Scientist: The target is an M67 family peptidase from an Acidobacteriota bacterium, and the binder is a 63-residue minibinder.

Target sequence: MARIWCPVFWALSTFGIGNIMSYSSVESVKITRGVIAEILQHARQCAPNECCGLLVGRGEIIERVYRLSNIAEDPRRRYFADPRELFQYQKRMRARREKLLGIYHSHPQSAAVPSPTDIEQAFYPEAVYVIVSLGPRPQVRAYRIVGGEAKEMVYEIVDDAPPRCAGPSTELAK

Starting binder: MSLRDYLADDDDVRGLSVEDDDGNRLPFYAGRDYDRRNSRSFRLEDEDGDSFTVRVYRSRRRR

Co-folded model of the target and the binder:
Amino acid sequence: MARIWCPVFWALSTFGIGNIMSYSSVESVKITRGVIAEILQHARQCAPNECCGLLVGRGEIIERVYRLSNIAEDPRRRYFADPRELFQYQKRMRARREKLLGIYHSHPQSAAVPSPTDIEQAFYPEAVYVIVSLGPRPQVRAYRIVGGEAKEMVYEIVDDAPPRCAGPSTELAK
Amino acid sequence: MSLRDYLADDDDVRGLSVEDDDGNRLPFYAGRDYDRRNSRSFRLEDEDGDSFTVRVYRSRRRR
Repeated sequence: MARIWCPVFWALSTFGIGNIMSYSSVESVKITRGVIAEILQHARQCAPNECCGLLVGRGEIIERVYRLSNIAEDPRRRYFADPRELFQYQKRMRARREKLLGIYHSHPQSAAVPSPTDIEQAFYPEAVYVIVSLGPRPQVRAYRIVGGEAKEMVYEIVDDAPPRCAGPSTELAK
Repeated sequence: MSLRDYLADDDDVRGLSVEDDDGNRLPFYAGRDYDRRNSRSFRLEDEDGDSFTVRVYRSRRRR
């Protein structure tokens, strides 16, 4: 039988899980240096159109980019990922035991801040949303977008893992 | 109407799900204010010849 006095049990019973806190009030995100370089390169190549893509990893470190085609009606002002490519990448992630950790897109001519449209079209509420701005000083900023609200997240740039060991050099895109 | 034509007006899209031919629904979340009844599905085929279904959810209807 549980003890008579249990402060944790009382708090959970009184407020319910949904009232206590989000999953984490302080969250750090780790992104490899190679990922940062690749999303900046992609954004530059697609300007003045917005680019987009998936940020994945096998653990909690964002270590790989899957570039997506932007099929939005107005690709200069918004992004919309190609569902065919999404399906292909989801199959690939499953085969490689990779997890979707984030989604990025670029603002070639505006600040790295989510627009109202970005917030309304955030399809993956548990993902980290990374926005790349180009301007004179390119910036890479990260957000959580849940319930129509964007909150900026802190992230840490970490070194890339060593190249994958393999006799076959199939992963030469380093 | 193709999926691309349907998405030409994407202002009120709130969610998307993908289901493979084996009936597996990929882990996917819709936005919070979508209407389950305001959705449409499309049958597509990838470059490997695998068929899949995309369902697009829109917000509550406007008049």

Where does the binder sit?

Colleague: Its sheet lies against the target helix carrying Pro83, Arg84, Phe87 and Lys91, while its helix and the following loop reach target Arg78 and Phe80. The site mixes nonpolar surface with positive charges. All structures and binding outcomes here are computed from models rather than measured.

Scientist: Is the binder's Leu44Phe mutant predicted to bind worse than the starting design?

Colleague: Yes, worse. Leu44, in the binder's third strand, rests against target Arg84. With phenylalanine, no reliable binding arrangement emerges. A broad, rigid ring may fit poorly there, and the starting design remains the running best.

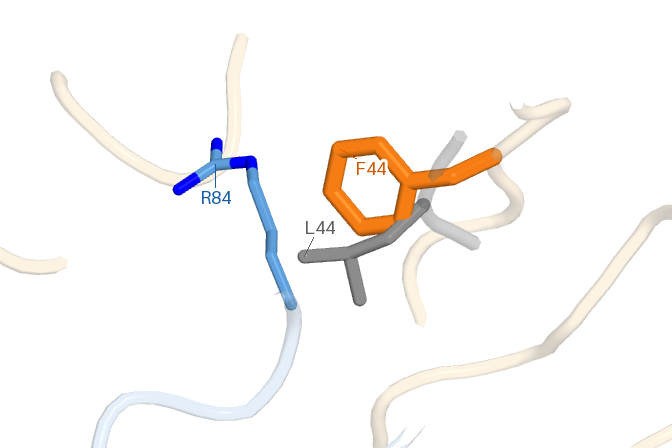
Leu44Phe beside target Arg84, with the old side chain gray, the new one orange and target residues blue. The close-ups each come from a single predicted structure, whose polar contacts are dashed; the text follows the consensus of the predictions, so the two can differ.

Scientist: Consider Asp48Asn. Does it raise, lower or preserve predicted binding?

Colleague: It lowers it. Asp48, in a binder loop, forms a salt bridge with target Lys91, and the mutant cannot be placed with confidence. Asparagine has nearly the same shape but is neutral, which suggests that the charge matters.

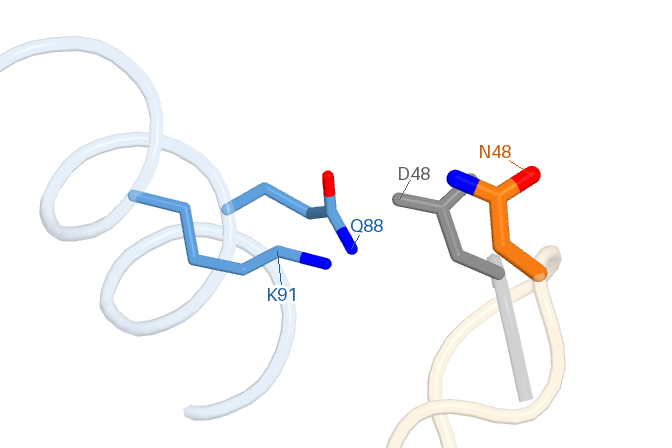
Asp48Asn with target Gln88 and Lys91.

Scientist: Would swapping the running best for Phe52Lys improve predicted binding?

Colleague: No, it's a large setback. Phe52, in the binder's fourth strand, lies against target Arg84 and Phe87. The mutant's position is uncertain, but lysine probably sacrifices aromatic packing while bringing positive charge to an already positive helix.

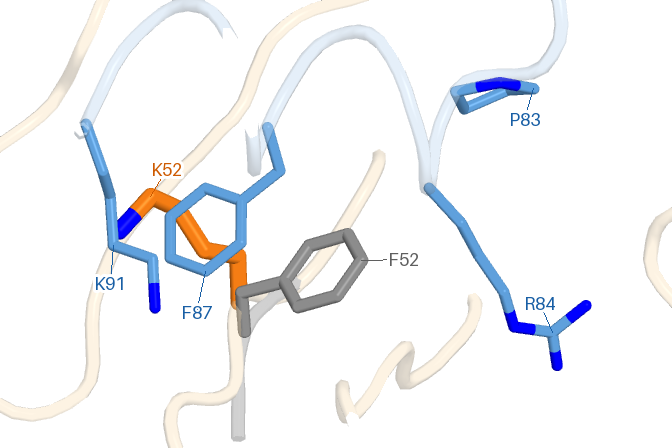
Phe52Lys laid onto the earlier design's pose, with target Pro83, Arg84, Phe87 and Lys91.

Scientist: Will Asp11Gln, Leu16Val and Asp50Tyr together let the binder engage more strongly?

Colleague: No, less strongly in the prediction. Binder Asp11 pairs with target Arg78, Leu16 covers target Phe80 and Pro83, and Asp50 meets target Phe87 and pairs with Lys91. The mutant has no dependable pose. Lost charges or the shorter valine could be responsible, but their effects aren't separated.

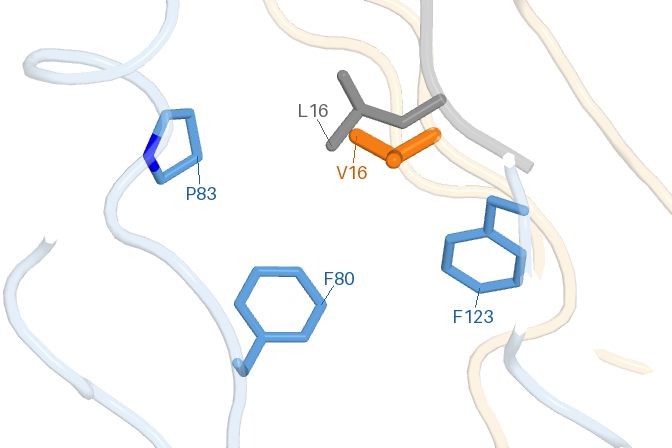
Leu16Val with target Phe80, Pro83 and Phe123.

Scientist: Which better describes Asp20Asn, a stronger binder than the running best or a weaker one?

Colleague: A weaker one, as modelled. Asp20, in the binder's first strand, touches target Phe87, and asparagine leaves the placement unresolved. That contact doesn't explain the loss, though the negative charge may suit nearby target Arg94.

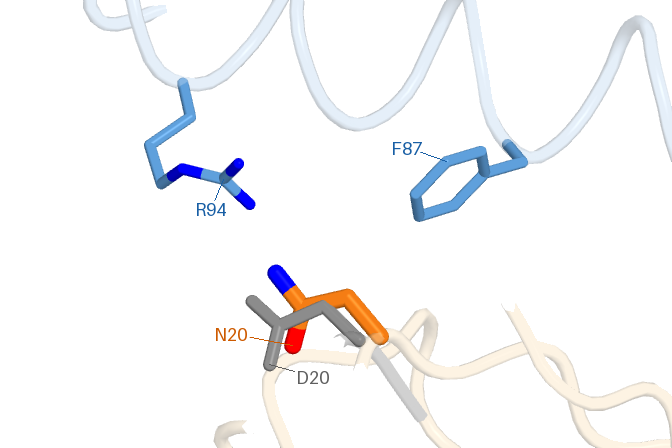
Asp20Asn with target Phe87 and Arg94.

Scientist: Is Leu3Trp expected to bind worse than the running best?

Colleague: No, they're comparable. Leu3, in the binder's helix, touches target Pro83. Tryptophan keeps that contact and reaches target Ile71, but the extra surface brings no clear benefit, so leucine stays.

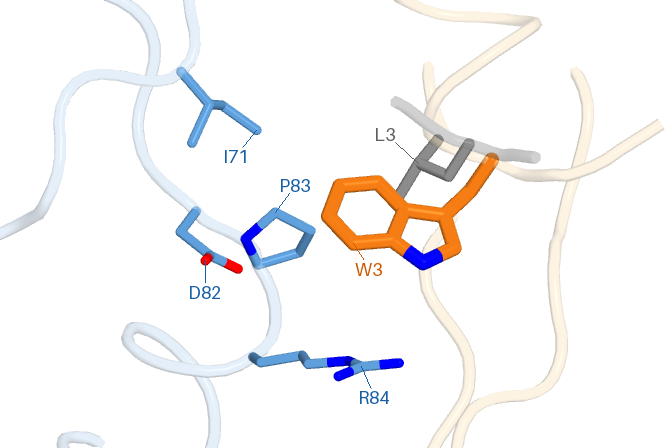
Leu3Trp with target Ile71, Asp82, Pro83 and Arg84.

Scientist: Consider Pro27Tyr. Does predicted binding rise, fall or hold?

Colleague: It rises greatly. Pro27, in the binder's second strand, has no consistent partner. Tyrosine lies against target Phe123 and Tyr124 and makes a backbone hydrogen bond to the latter. Replacing proline both adds an aromatic ring and frees a backbone NH, and either may help. Elsewhere, binder Leu16 gains target Ala81, while Leu3 leaves target Pro83. This becomes the running best.

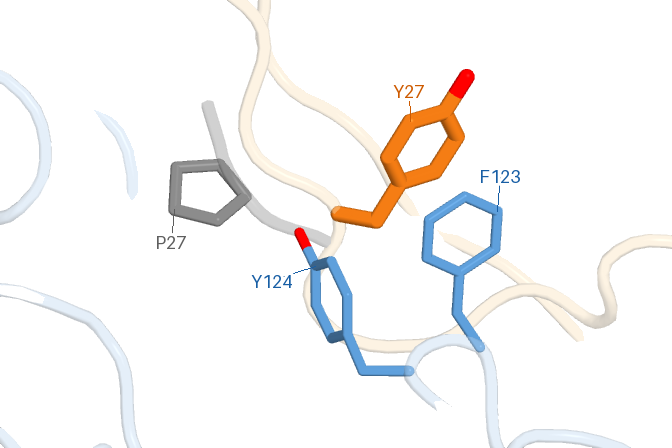
Pro27Tyr with target Phe123 and Tyr124, the old binder laid onto the new pose.

Scientist: Would adopting Asp10Leu, Gly31Tyr and Phe52Leu improve predicted binding?

Colleague: No, it's a major setback. Binder Asp10 pairs with target Arg78 and hydrogen-bonds to the backbone of Glu73. Binder Gly31 skims the target from Glu120 to Phe123, and Phe52 meets target Arg84 and Phe87. The mutant cannot be positioned reliably. Lost charge, a crowded loop and reduced packing are all plausible causes.

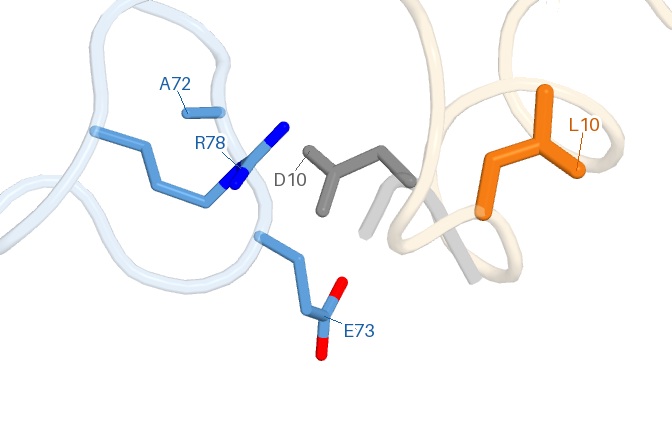
Asp10Leu laid onto the earlier design's pose, with target Ala72, Glu73 and Arg78.

Scientist: Will Asp10Glu, Leu26Met and Asp46Ile make the modelled binder hold more strongly?

Colleague: No, far less strongly. Binder Glu10 keeps the hydrogen bond to target Glu73 but loses the Arg78 salt bridge. Binder Met26 retains target Leu86 and Gln90 but loses Met93. Binder Ile46 lies along the target helix, giving up aspartate's hydrogen bond to Gln88 and salt bridge with Lys91. Its added packing may not repay those losses, though no single mutation can be blamed.

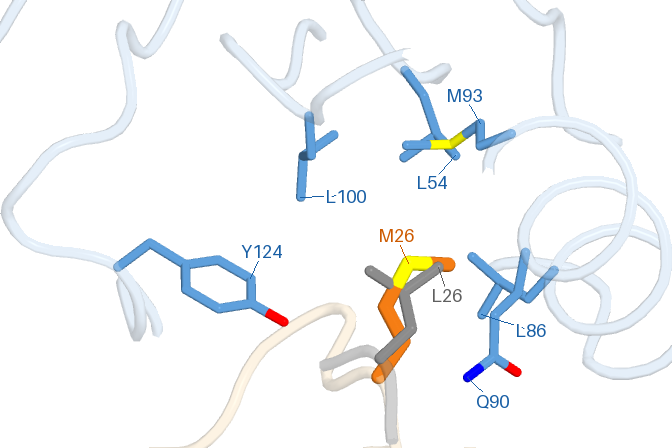
Leu26Met with target Leu54, Leu86, Gln90, Met93, Leu100 and Tyr124.

Scientist: Is Ala30Val better described as a stronger or a weaker binder?

Colleague: Neither; it's predicted to bind equivalently. This binder loop residue keeps its backbone hydrogen bond with target Gln121. Valine adds contact with target Phe123, but binder Leu26 loses target Met93 and binder Phe28 loses target Leu86. The changes may cancel, and alanine stays.

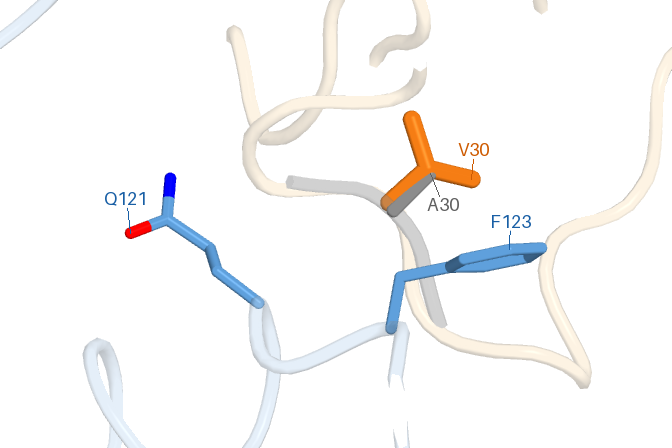
Ala30Val with target Gln121 and Phe123.

Scientist: Is Gly31Val predicted to bind worse than the running best?

Colleague: Yes, far worse. Where glycine only grazes the target, valine presses against its Glu120. Meanwhile, binder Asp10 loses its bonds to target Arg78, and binder Leu26 leaves target Leu86. The loop probably needs glycine's small size or backbone freedom.

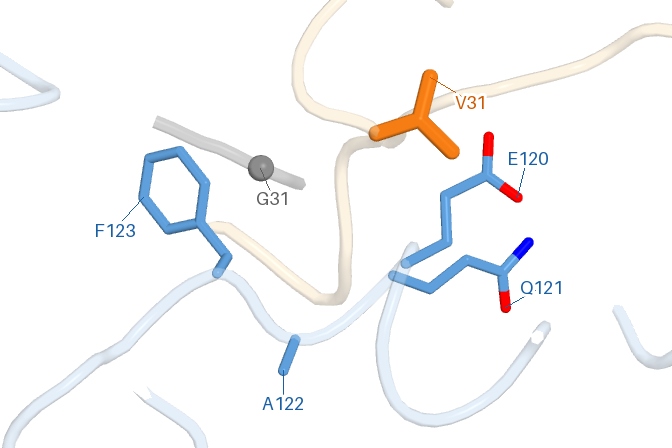
Gly31Val with target Glu120, Gln121, Ala122 and Phe123.

Scientist: Consider Leu7Phe, Arg14Lys and Val56Ile. Do they raise, lower or preserve predicted binding?

Colleague: They lower it sharply. Binder Phe7 keeps target Phe80 and adds Ile71, while binder position 56 only brushes Phe80 either way. In the binder's loop, Lys14 keeps the salt bridge with target Glu120 but loses arginine's packing against Thr117, Glu120 and Gln121. Binder Asp10 also loses target Glu73 and its Arg78 salt bridge. Arginine's broader tip may matter, but that mutation isn't isolated.

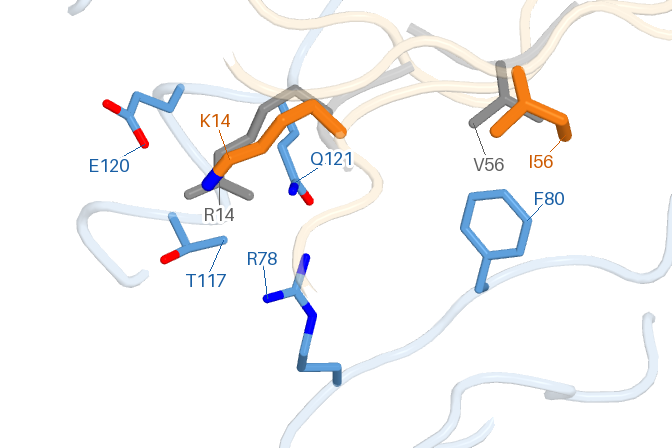
Arg14Lys and Val56Ile with target Arg78, Phe80, Thr117, Glu120 and Gln121.

Scientist: Would swapping in Leu7Ile, Asn24Glu and Tyr34Pro improve on the running best?

Colleague: Yes, it's a predicted improvement. Binder Ile7 adds target Ile71 to its Phe80 contact. Binder Glu24 keeps a backbone hydrogen bond to target Gln90 but loses asparagine's contacts with Arg94. Binder Pro34 meets target Phe123, where tyrosine has no lasting contact, and binder Gly31 and Arg32 gain backbone hydrogen bonds with target Gln121 and Ala122. Proline may organize that loop, though the credit belongs to the set, and all three carry forward. Binder Asp10 loses its salt bridge here too, so that bond seems dispensable.

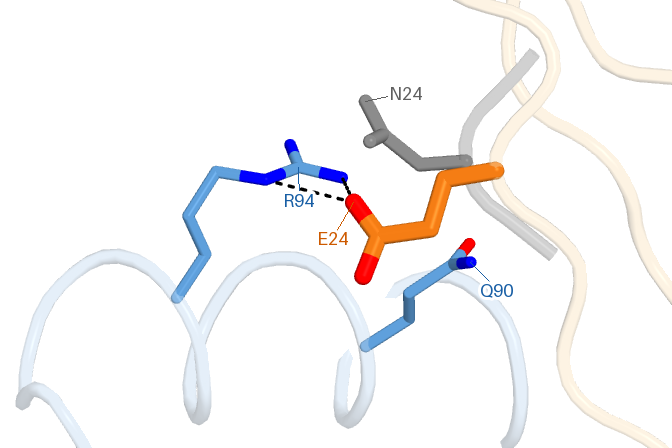
Asn24Glu with target Gln90 and Arg94.

Scientist: Will Tyr27Arg, Asn38Asp and Phe52Leu let the binder engage more strongly?

Colleague: No, much less strongly, as computed. Binder Tyr27 meets target Phe123 and Tyr124, binder Phe52 covers target Pro83, Arg84 and Phe87, and the binder's loop residue Asn38 has no regular partner. The mutant yields no trustworthy arrangement. Removing aromatic rings from separate patches is a likely cause, with each one's share unknown.

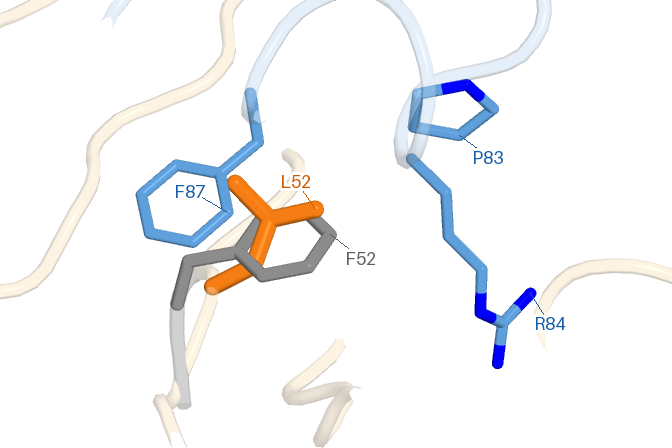
Phe52Leu laid onto the earlier design's pose, with target Pro83, Arg84 and Phe87.

Scientist: Which describes Phe28Leu, a stronger or a weaker predicted binder?

Colleague: A stronger one. Phe28, in the binder's second strand, contacts a hydrophobic target patch of Cys52, Leu54, Leu68, Tyr79, Ala81, Leu86 and Ile103. Leucine keeps only Cys52 and Ile103, while binder Arg14 gains target Tyr79. The contacts alone don't explain the gain; perhaps the smaller side chain fits with less strain. Leu28 joins the running best.

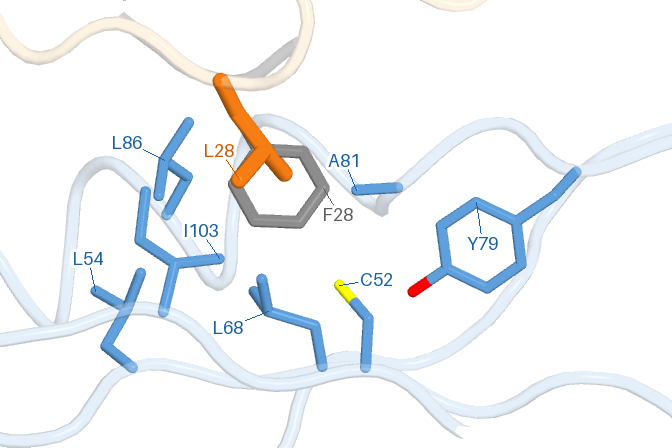
Phe28Leu with target Cys52, Leu54, Leu68, Tyr79, Ala81, Leu86 and Ile103.

Scientist: Is the mutant with Tyr29Phe, Leu44Met and Val54Ala expected to bind worse?

Colleague: No, it's comparable. Binder Phe29 keeps target Cys52, Tyr79 and Gln121, and binder Ala54 still touches target Pro83. Binder Met44 settles against target Pro83 and Arg84, which leucine scarcely reaches in this design. The largely preserved contacts fit the outcome, and none of these mutations is kept.

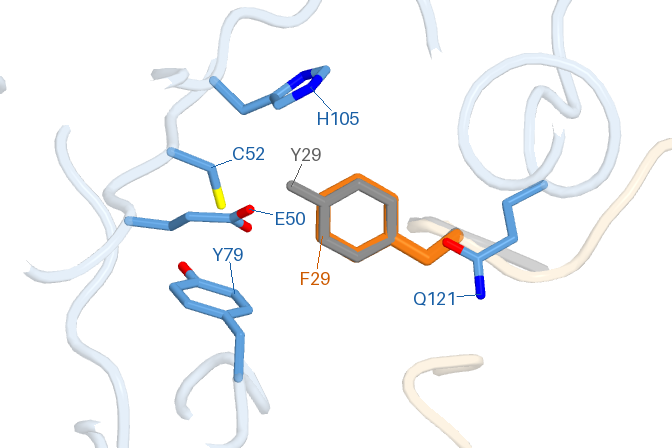
Tyr29Phe with target Glu50, Cys52, Tyr79, His105 and Gln121.

Scientist: Consider Ala8Arg, Leu44Met and Glu47Ala. Do they raise, lower or preserve predicted binding?

Colleague: They preserve it. In the binder's helix, Arg8 adds a salt bridge to an existing contact with target Glu73. Binder Met44 again meets target Pro83 and Arg84, and binder Ala47 grazes target Gln88, where glutamate has no stable contact. The new charge pair may gain little over contact with water. The running best stands.

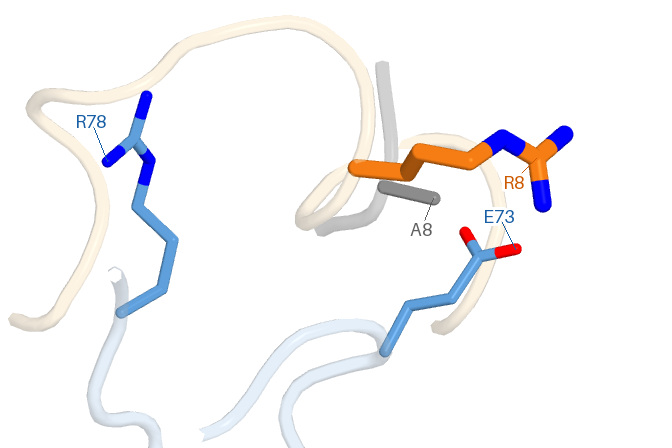
Ala8Arg with target Glu73 and Arg78.

Scientist: Would swapping in Tyr29Phe alone improve predicted binding?

Colleague: No, it's a lateral change. Either ring at this binder loop position meets target Cys52, Tyr79 and Gln121, so the hydroxyl appears unnecessary. Binder Arg14 gains bonds to target Asp118 and Gln121, while binder Ile7 and Val13 lose target Ile71 and Phe80, respectively. Tyrosine stays.

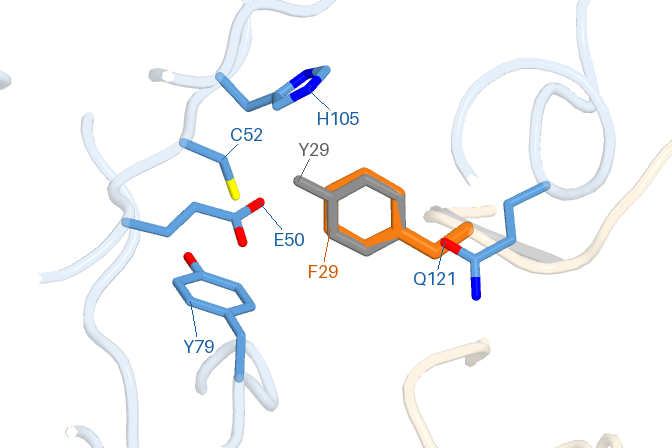
Tyr29Phe with target Glu50, Cys52, Tyr79, His105 and Gln121.

Scientist: Which design is best overall?

Colleague: The one carrying Leu7Ile, Asn24Glu, Pro27Tyr, Phe28Leu and Tyr34Pro. It is predicted to bind far better than the start, and its interface is modelled with confidence.

Final binder: MSLRDYIADDDDVRGLSVEDDDGERLYLYAGRDPDRRNSRSFRLEDEDGDSFTVRVYRSRRRR

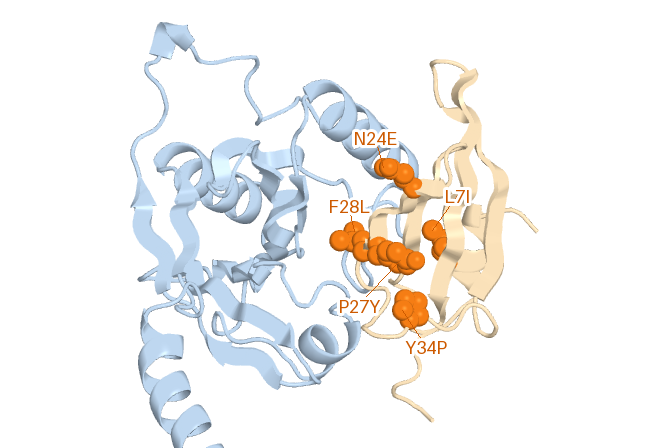
The final complex, with the target pale blue, the binder pale orange and side chains that differ from the start as orange spheres.

Scientist: What does this target want from a binder?

Colleague: The predictions favor aromatic residues at two binder positions: Tyr27 against target Phe123 and Tyr124, and Phe52 against target Pro83, Arg84 and Phe87. They prefer leucine to phenylalanine at binder position 28, beside target Cys52 and Ile103. The binder's nonpolar Ile7, Leu16 and Leu26 cover the surface around target Phe80 and Leu86.

They also favor acidic side chains facing the target's basic helix. In the final model, binder Asp46, Asp48 and Asp50 pair with target Lys91, and binder Asp20, Asp22 and Glu24 with target Arg94. Single mutations support this at positions 20 and 48. Binder residues 30 to 32 bond through their backbone to target Gln121 and Ala122, with glycine favored at 31 and Pro34 resting on target Phe123.

The changes to avoid, by these predictions, are neutralizing Asp20 or Asp48, adding bulk at 31, placing phenylalanine at 44 and removing the aromatic rings at 27 or 52. Extra contacts at binder positions 3, 8, 30 and 44 bring no clear predicted gain, so a side chain's fit appears to matter more than how much of the target it touches.